Interviewer: The target is a putative gamma-glutamylcyclotransferase from Bacteria candidate phyla: MRGPSGNSRPCSVAGDDLLFVYGTLMRGFRLHALLEGRATYLTEATTPGLLFDLGSYPAALKSATGKIRGEVYRLADPGLWRALDSAEGSQYHREQAGIEQASGGRVGAYVYWYVGPLDGAVPIPGGDYRAHAPVRSIHHR

The starting antibody Fv, numbered sequentially along each chain, is: VH: EVQLQQSGAELVRAGSSVKMSCKASGYTFTYSQINWVKQRPGQGLEWIGYIQALIDYTKYNEKFKGKTTLTVDKSSSTAYMQLRSLTSEDSAVYFCARAAGLSPRRSKFYWGQGTTLTVSS VL: DIQMTQTTSSLSASLGDRVTISCRASQDISKRLNWYQQKPDGTVSLLIYYADSLQSGVPSRFSGSGSGTDYSLTISNLEQEDIATYFCQQDDSTPFTFGGGTKLEIK

Predicted structure:
Amino acid sequence: MRGPSGNSRPCSVAGDDLLFVYGTLMRGFRLHALLEGRATYLTEATTPGLLFDLGSYPAALKSATGKIRGEVYRLADPGLWRALDSAEGSQYHREQAGIEQASGGRVGAYVYWYVGPLDGAVPIPGGDYRAHAPVRSIHHR
Amino acid sequence: EVQLQQSGAELVRAGSSVKMSCKASGYTFTYSQINWVKQRPGQGLEWIGYIQALIDYTKYNEKFKGKTTLTVDKSSSTAYMQLRSLTSEDSAVYFCARAAGLSPRRSKFYWGQGTTLTVSS
Amino acid sequence: DIQMTQTTSSLSASLGDRVTISCRASQDISKRLNWYQQKPDGTVSLLIYYADSLQSGVPSRFSGSGSGTDYSLTISNLEQEDIATYFCQQDDSTPFTFGGGTKLEIK
């Protein structure tokens, strides 16, 4: 049985071409266009961590506590990593984490973890960015 | 206004270790990213690394890995930098600087007053 | 690593002058460029962040400009208190790196 599909690395059964997104890259949010045509939505998922609202975008901090809800994508274009790294900047660190898929099973996927300051940040205790701003999710699109 | 108060000057013997402090006030400490910078006499500034206080995440300049350890004490709102195996090359002024973000792509730094370290042979 | 170059290491000017200090990055840093002032007593303070945004409390005679790889700090109407060394710094990617500094002196 083959691992990730398409132009994914054949030896990447640990999800080297998988991306977990939890904020503005999700379907219906303003930065999702960066993934369109270059990545395939796979499933909803969760990963351990703490989620904060920084005003117009979220910050996920790697932690054994908490739970963050999001979406898993498979990237078809390895060059997309460079574009995403540039868009996220130095306040985010890309690292694999264990992801619990809603479709079942656990995979490794890359997450953009926030490592910058949290001035003015508002905690999102449920870890669900989509639910956090239901009335105002449009201005995140 | 953010204030960072650094510990006093140190005179230490080569081969030993030193731990200097950076106490923050005016903001919630656990929300801070505290950076450390080295300045040798007549030399430029070198970034050593940072620590994100909420999750203890550290990032080091590869040049300083093995030489330095960054830690925080959340209860006292204090960041620490330990330097080990001191040599004369470690004699410098060391600054802490708090990164503050207006957005994730734009940061600005507020500096402490510096700690002078002199390493004697 | 991103190299930051300030080709002018020292600069002499008269009170009231307009001076410009240049800084070049080895690659595009998308305006993630800060300017710092280090006074003779060693005190370091932020002047400009994100290439051209003036820090609160900094006199309006300081201004920043640039994009891509080329950036400048301008001081108009130079005053005695402006005697200092000026550093640029990129925060686009780690390791964060600084220019070598430009020492400003009054003739």

Designer: All structures and binding outcomes here are computed, not measured.

Interviewer: Suppose I claim that heavy G101E/R105E binds better than the starting design. Do you agree?

Designer: I disagree; it is predicted to bind worse. In CDR-H3, heavy R105 grazes target A87 and E88, while its replacement finds no steady partner. Heavy E101, like the glycine, skims target P117 and D119, and heavy P104 loses target Y92. New acids near an acidic surface may be repelled, but I can't separate the mutations. We keep the starting design.

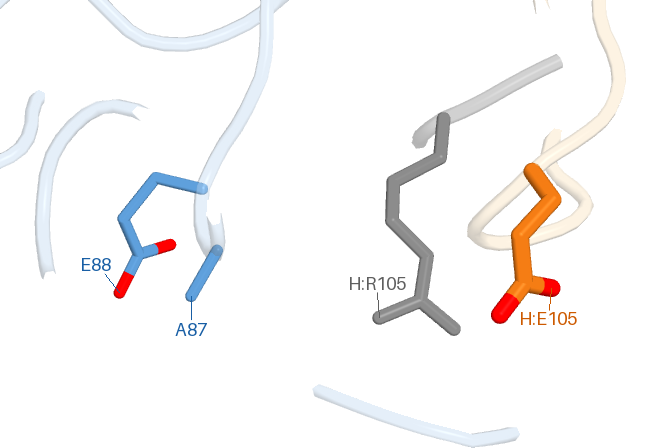
Heavy R105E near target A87 and E88, with the old side chain gray, the new one orange and target residues blue. Dashes in these pictures mark polar contacts in a single prediction; the description keeps to bonds found in a majority of the models.

Interviewer: Does heavy Y31H/A99S impair binding?

Designer: Yes, predicted binding is severely impaired. Heavy Y31 in CDR-H1 rests against target F52 and L118, with a backbone hydrogen bond to the latter, while heavy A99 in CDR-H3 brushes target P117. Histidine may suit that greasy patch poorly, but this candidate can't be placed reliably on the target, so its contacts are unknown.

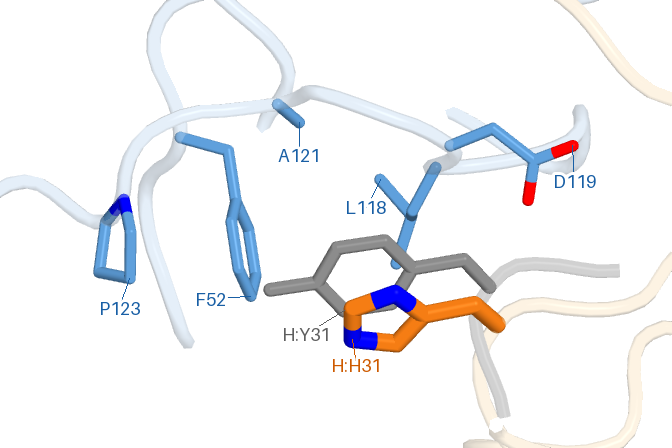
Heavy Y31H with target F52, L118, D119, A121 and P123.

Interviewer: Could heavy Y27H/Y31W cost the binder some grip?

Designer: Yes, the modelled grip loosens. Heavy W31 keeps the tyrosine's contacts with target F52 and L118. Heavy H27, also in CDR-H1, gives up packing against target D119, while heavy L102 picks up target G120. These changes don't reveal which mutation is responsible.

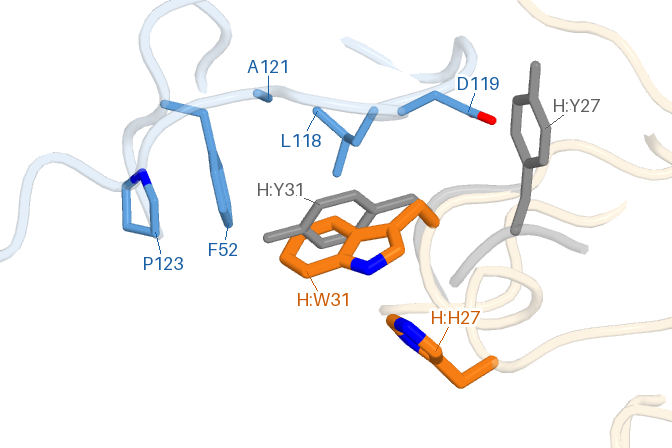
Heavy Y27H/Y31W with target F52, L118, D119, A121 and P123.

Interviewer: With heavy Y27L and light D92N, is binding increased, decreased or unchanged?

Designer: Increased, by prediction, and this becomes the working design. Again heavy position 27 lets go of target D119 and heavy L102 gains target G120, so the old tyrosine contact looks dispensable. Light position 92 in CDR-L3 only grazes target S90 before and after. Removing its charge may help, but the contacts don't explain the gain.

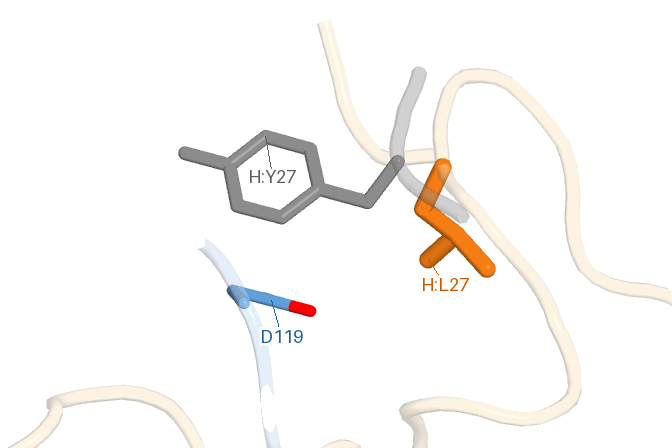
Heavy Y27L with target D119.

Interviewer: Any binding penalty from heavy L54F/R98N?

Designer: Yes, a large predicted penalty. Heavy R98 in CDR-H3 forms a salt bridge with target D119, which the shorter, neutral asparagine cannot make. In CDR-H2, heavy F54 keeps the leucine's contacts with target L50 and L61 but loses F52. Heavy L102 also leaves target D119. Both the missing charge pair and a poorly fitting ring could contribute.

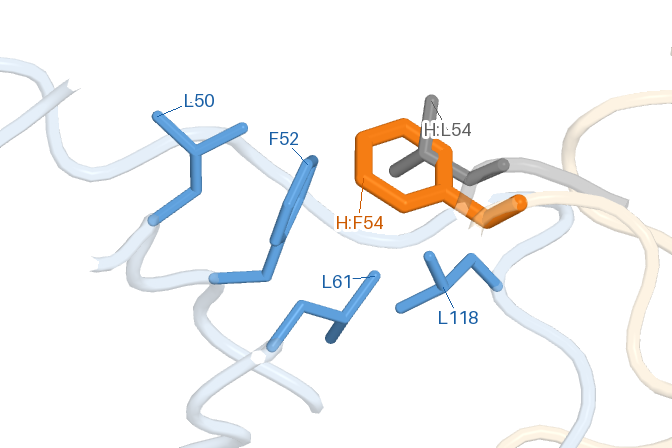
Heavy L54F with target L50, F52, L61 and L118.

Interviewer: My claim is that light Q55E beats the working design. Agree or disagree?

Designer: Agree, it is predicted to bind better, and we carry it forward. Neither side chain at this CDR-L2 position steadily touches the target, and heavy L102 stops packing against target D119. The contacts offer no explanation for the improvement.

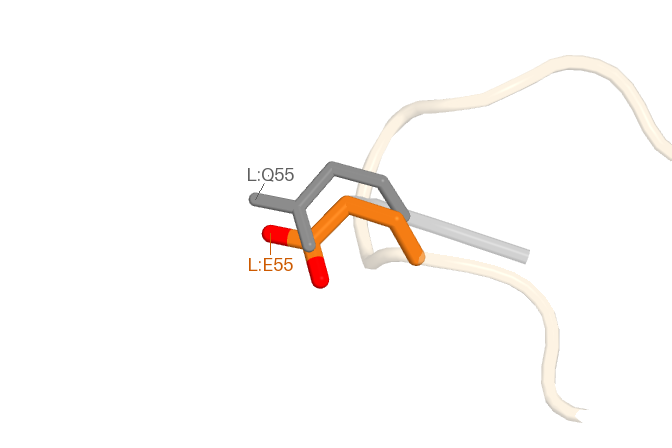
Light Q55E, with no target residue close enough to draw.

Interviewer: Is binding impaired by heavy Q33N/L102G?

Designer: Yes, greatly, in the prediction. Heavy L102 in CDR-H3 now lies against target L54 and L118, and glycine removes that hydrophobic packing. In CDR-H1, the shorter heavy N33 keeps the hydrogen bond to the target V115 backbone but loses the one to target Q91.

Nearby, heavy Q52 releases target V115 and G116, and heavy Y57 leaves target H93. New hydrogen bonds from heavy Y50 and R105 to the target backbone apparently don't compensate. Either mutation could drive this rearrangement.

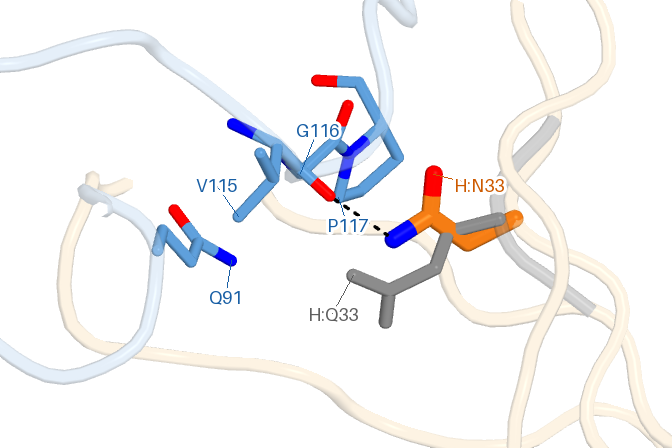
Heavy Q33N with target Q91, V115, G116 and P117.

Interviewer: Might heavy P104L loosen the binder's hold?

Designer: Yes, the computed hold weakens. This CDR-H3 proline sits against target Y57 and Y92 and shares a backbone hydrogen bond with target Q91. Leucine merely brushes target Y57, and heavy Q33 also loses its bond to target Q91. Proline's ring restricts the backbone, so I infer that it holds the loop in a useful shape.

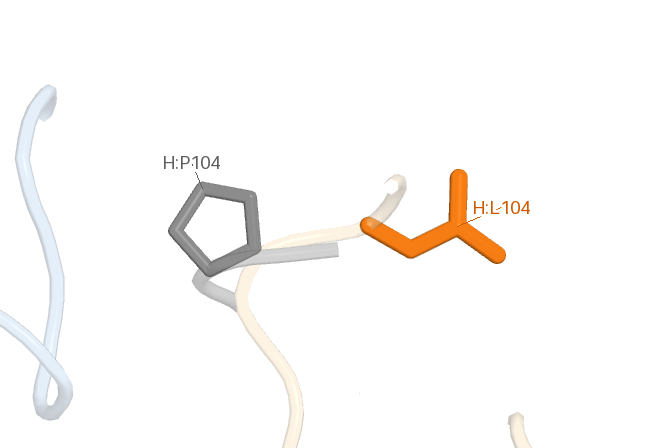
Heavy P104L, with the old binder laid onto the new pose and no target residue close enough to draw.

Interviewer: How would you classify the effect of heavy L54M with light D91K?

Designer: Predicted binding increases, and both join the working design. Heavy L54 at this stage touches target F52 and L61; methionine keeps those and reaches target L50 and L118. Its flexible chain plausibly follows this hydrophobic patch better than leucine or rigid phenylalanine.

In CDR-L3, light K91 only skims target S90, losing the backbone hydrogen bond there. Heavy Q33 and S107 lose their bonds to target Q91, and heavy P104 its packing against target Y57, where heavy L102 gains a backbone hydrogen bond. The methionine is a tempting explanation, but neither mutation appears alone.

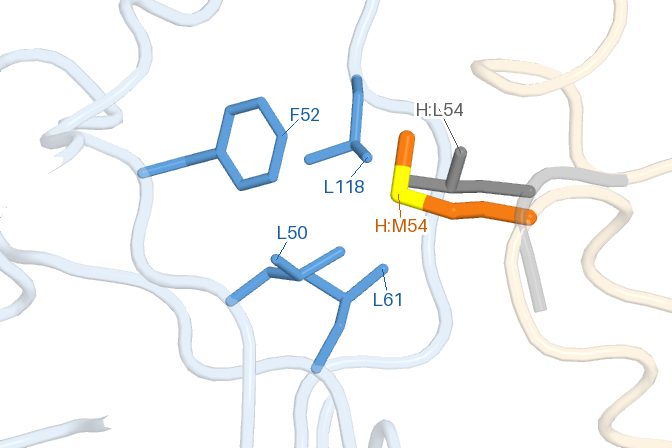
Heavy L54M with target L50, F52, L61 and L118.

Interviewer: Is there a penalty for heavy P104V with light F96G?

Designer: Yes, binding is expected to fall. Heavy P104 now only grazes target Y57 and Q91, and valine makes no lasting contact. In CDR-L3, glycine removes the ring of light F96 that rests on target S90. The cost could come from loop shape, lost packing or both.

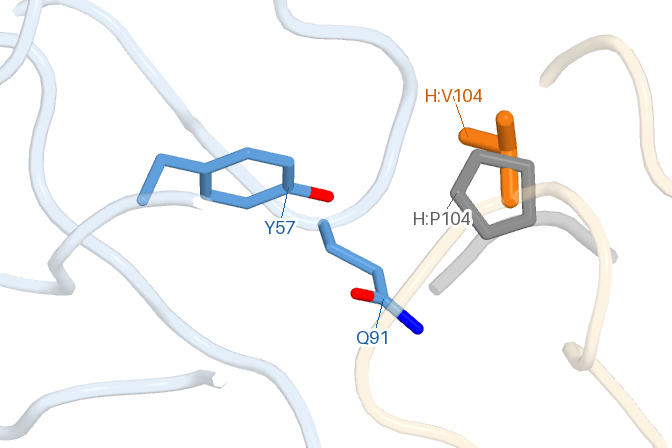
Heavy P104V with target Y57 and Q91.

Interviewer: Say I claim that heavy Y31W alone improves on the working design. Agreed?

Designer: No, it is predicted to bind worse. Tryptophan retains target F52 and L118 and the backbone hydrogen bond, while trading target D119 for P123. With the mutation isolated, tyrosine comes out ahead, perhaps because its size and polar tip better suit a hydrophobic patch with a charged edge.

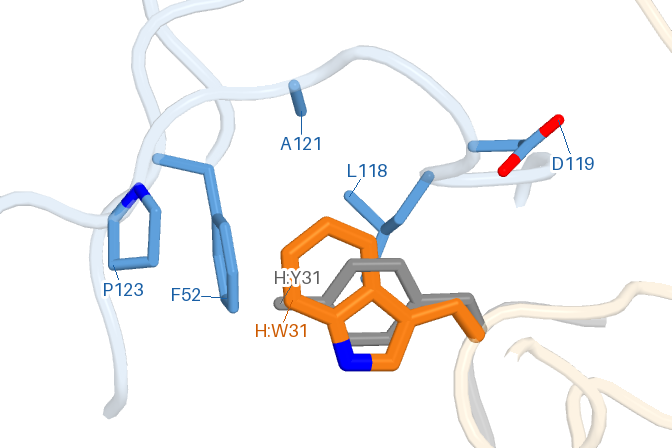
Heavy Y31W with target F52, L118, D119, A121 and P123.

Interviewer: Does heavy G101R harm binding?

Designer: Yes, modelled binding suffers. Glycine lightly touches target Q91, Y114 and P117. Arginine hydrogen-bonds to the backbone of target L54 and D119 and packs against both and P117, while heavy P104 regains target Y57. However, heavy L102 loses target L54 and its bond to target Y57, and heavy Y31 loses target D119. The arginine seems to displace contacts worth more than its own.

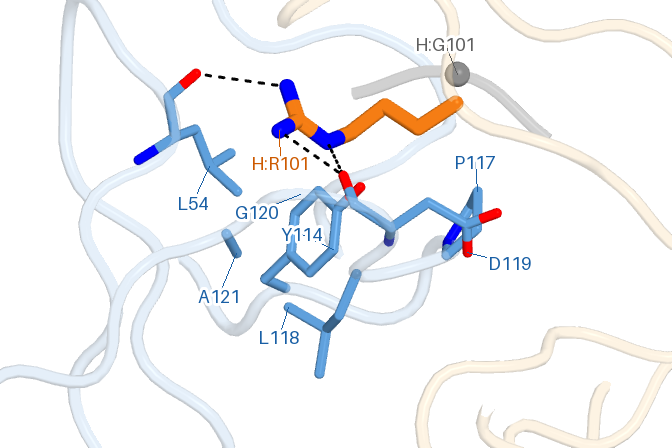
Heavy G101R with target L54, Y114 and P117 through A121.

Interviewer: Could heavy I55V with light F96Y cost any grip?

Designer: No, the predicted grip stays about the same. Heavy V55 in CDR-H2 still meets target L61. Light Y96 still rests on target S90 and adds a hydrogen bond, which may simply replace one with water. The mutations could also offset each other. The working design stays as it is.

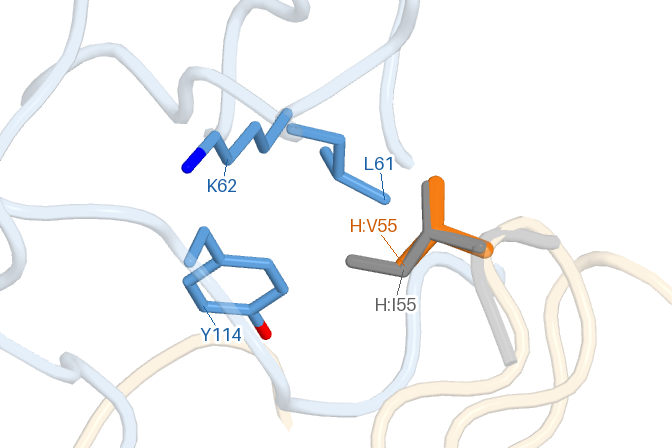
Heavy I55V with target L61, K62 and Y114.

Interviewer: And heavy G101T: increased, decreased or unchanged binding?

Designer: Sharply decreased, by prediction. Threonine turns glycine's glancing contacts into a hydrogen bond with target Q91 and packing against P117, and heavy P104 regains target Y57. Yet heavy Y31 and L102 suffer the same losses as with arginine. Every candidate replacing this glycine fares worse, suggesting that the loop needs its small size or backbone freedom.

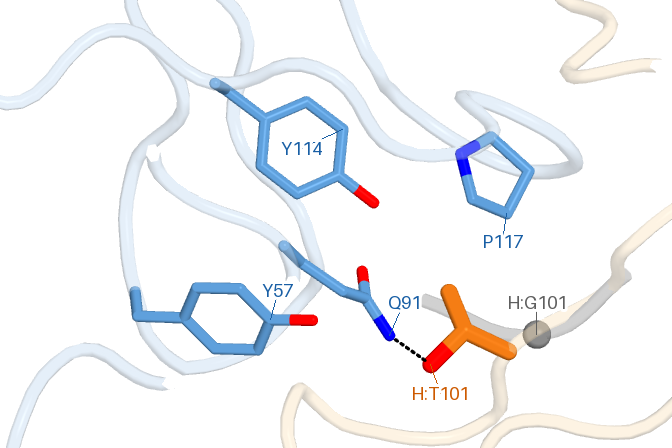
Heavy G101T with target Y57, Q91, Y114 and P117.

Interviewer: Which design is best overall?

Designer: The one carrying heavy Y27L/L54M and light Q55E/D91K/D92N. It is predicted to bind far better than the start, with a confidently modelled interface: VH: EVQLQQSGAELVRAGSSVKMSCKASGLTFTYSQINWVKQRPGQGLEWIGYIQAMIDYTKYNEKFKGKTTLTVDKSSSTAYMQLRSLTSEDSAVYFCARAAGLSPRRSKFYWGQGTTLTVSS VL: DIQMTQTTSSLSASLGDRVTISCRASQDISKRLNWYQQKPDGTVSLLIYYADSLESGVPSRFSGSGSGTDYSLTISNLEQEDIATYFCQQKNSTPFTFGGGTKLEIK

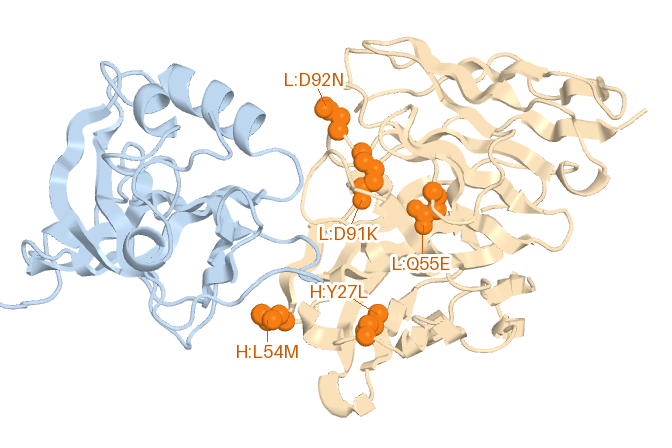
The whole final complex, with the target pale blue, the binder pale orange and side chains that differ from the start as orange spheres.

Interviewer: What does this target want from a binder?

Designer: The predictions favor hydrophobic cover for target L50, F52, L54, L61 and L118, supplied by tyrosine at heavy 31, flexible methionine at heavy 54, isoleucine or valine at heavy 55 and leucine at heavy 102. Beside that patch, they favor heavy R98 pairing with target D119, and heavy Q33 and Q52 hydrogen-bonding to the backbone of target V115 and G116. Aromatic rings complete the site, with heavy Y50 and Y57 around target V115 and phenylalanine or tyrosine at light 96 against target S90. Glutamate at light 55 helps without steady contact.

They also favor keeping heavy G101 and P104, probably for the shape of CDR-H3. They argue against tryptophan at heavy 31 and, from paired mutations only, against phenylalanine at heavy 54, shortening heavy Q33, R98 or L102, and adding acids to CDR-H3. Avoid gaining contacts at one position by dislodging its neighbors.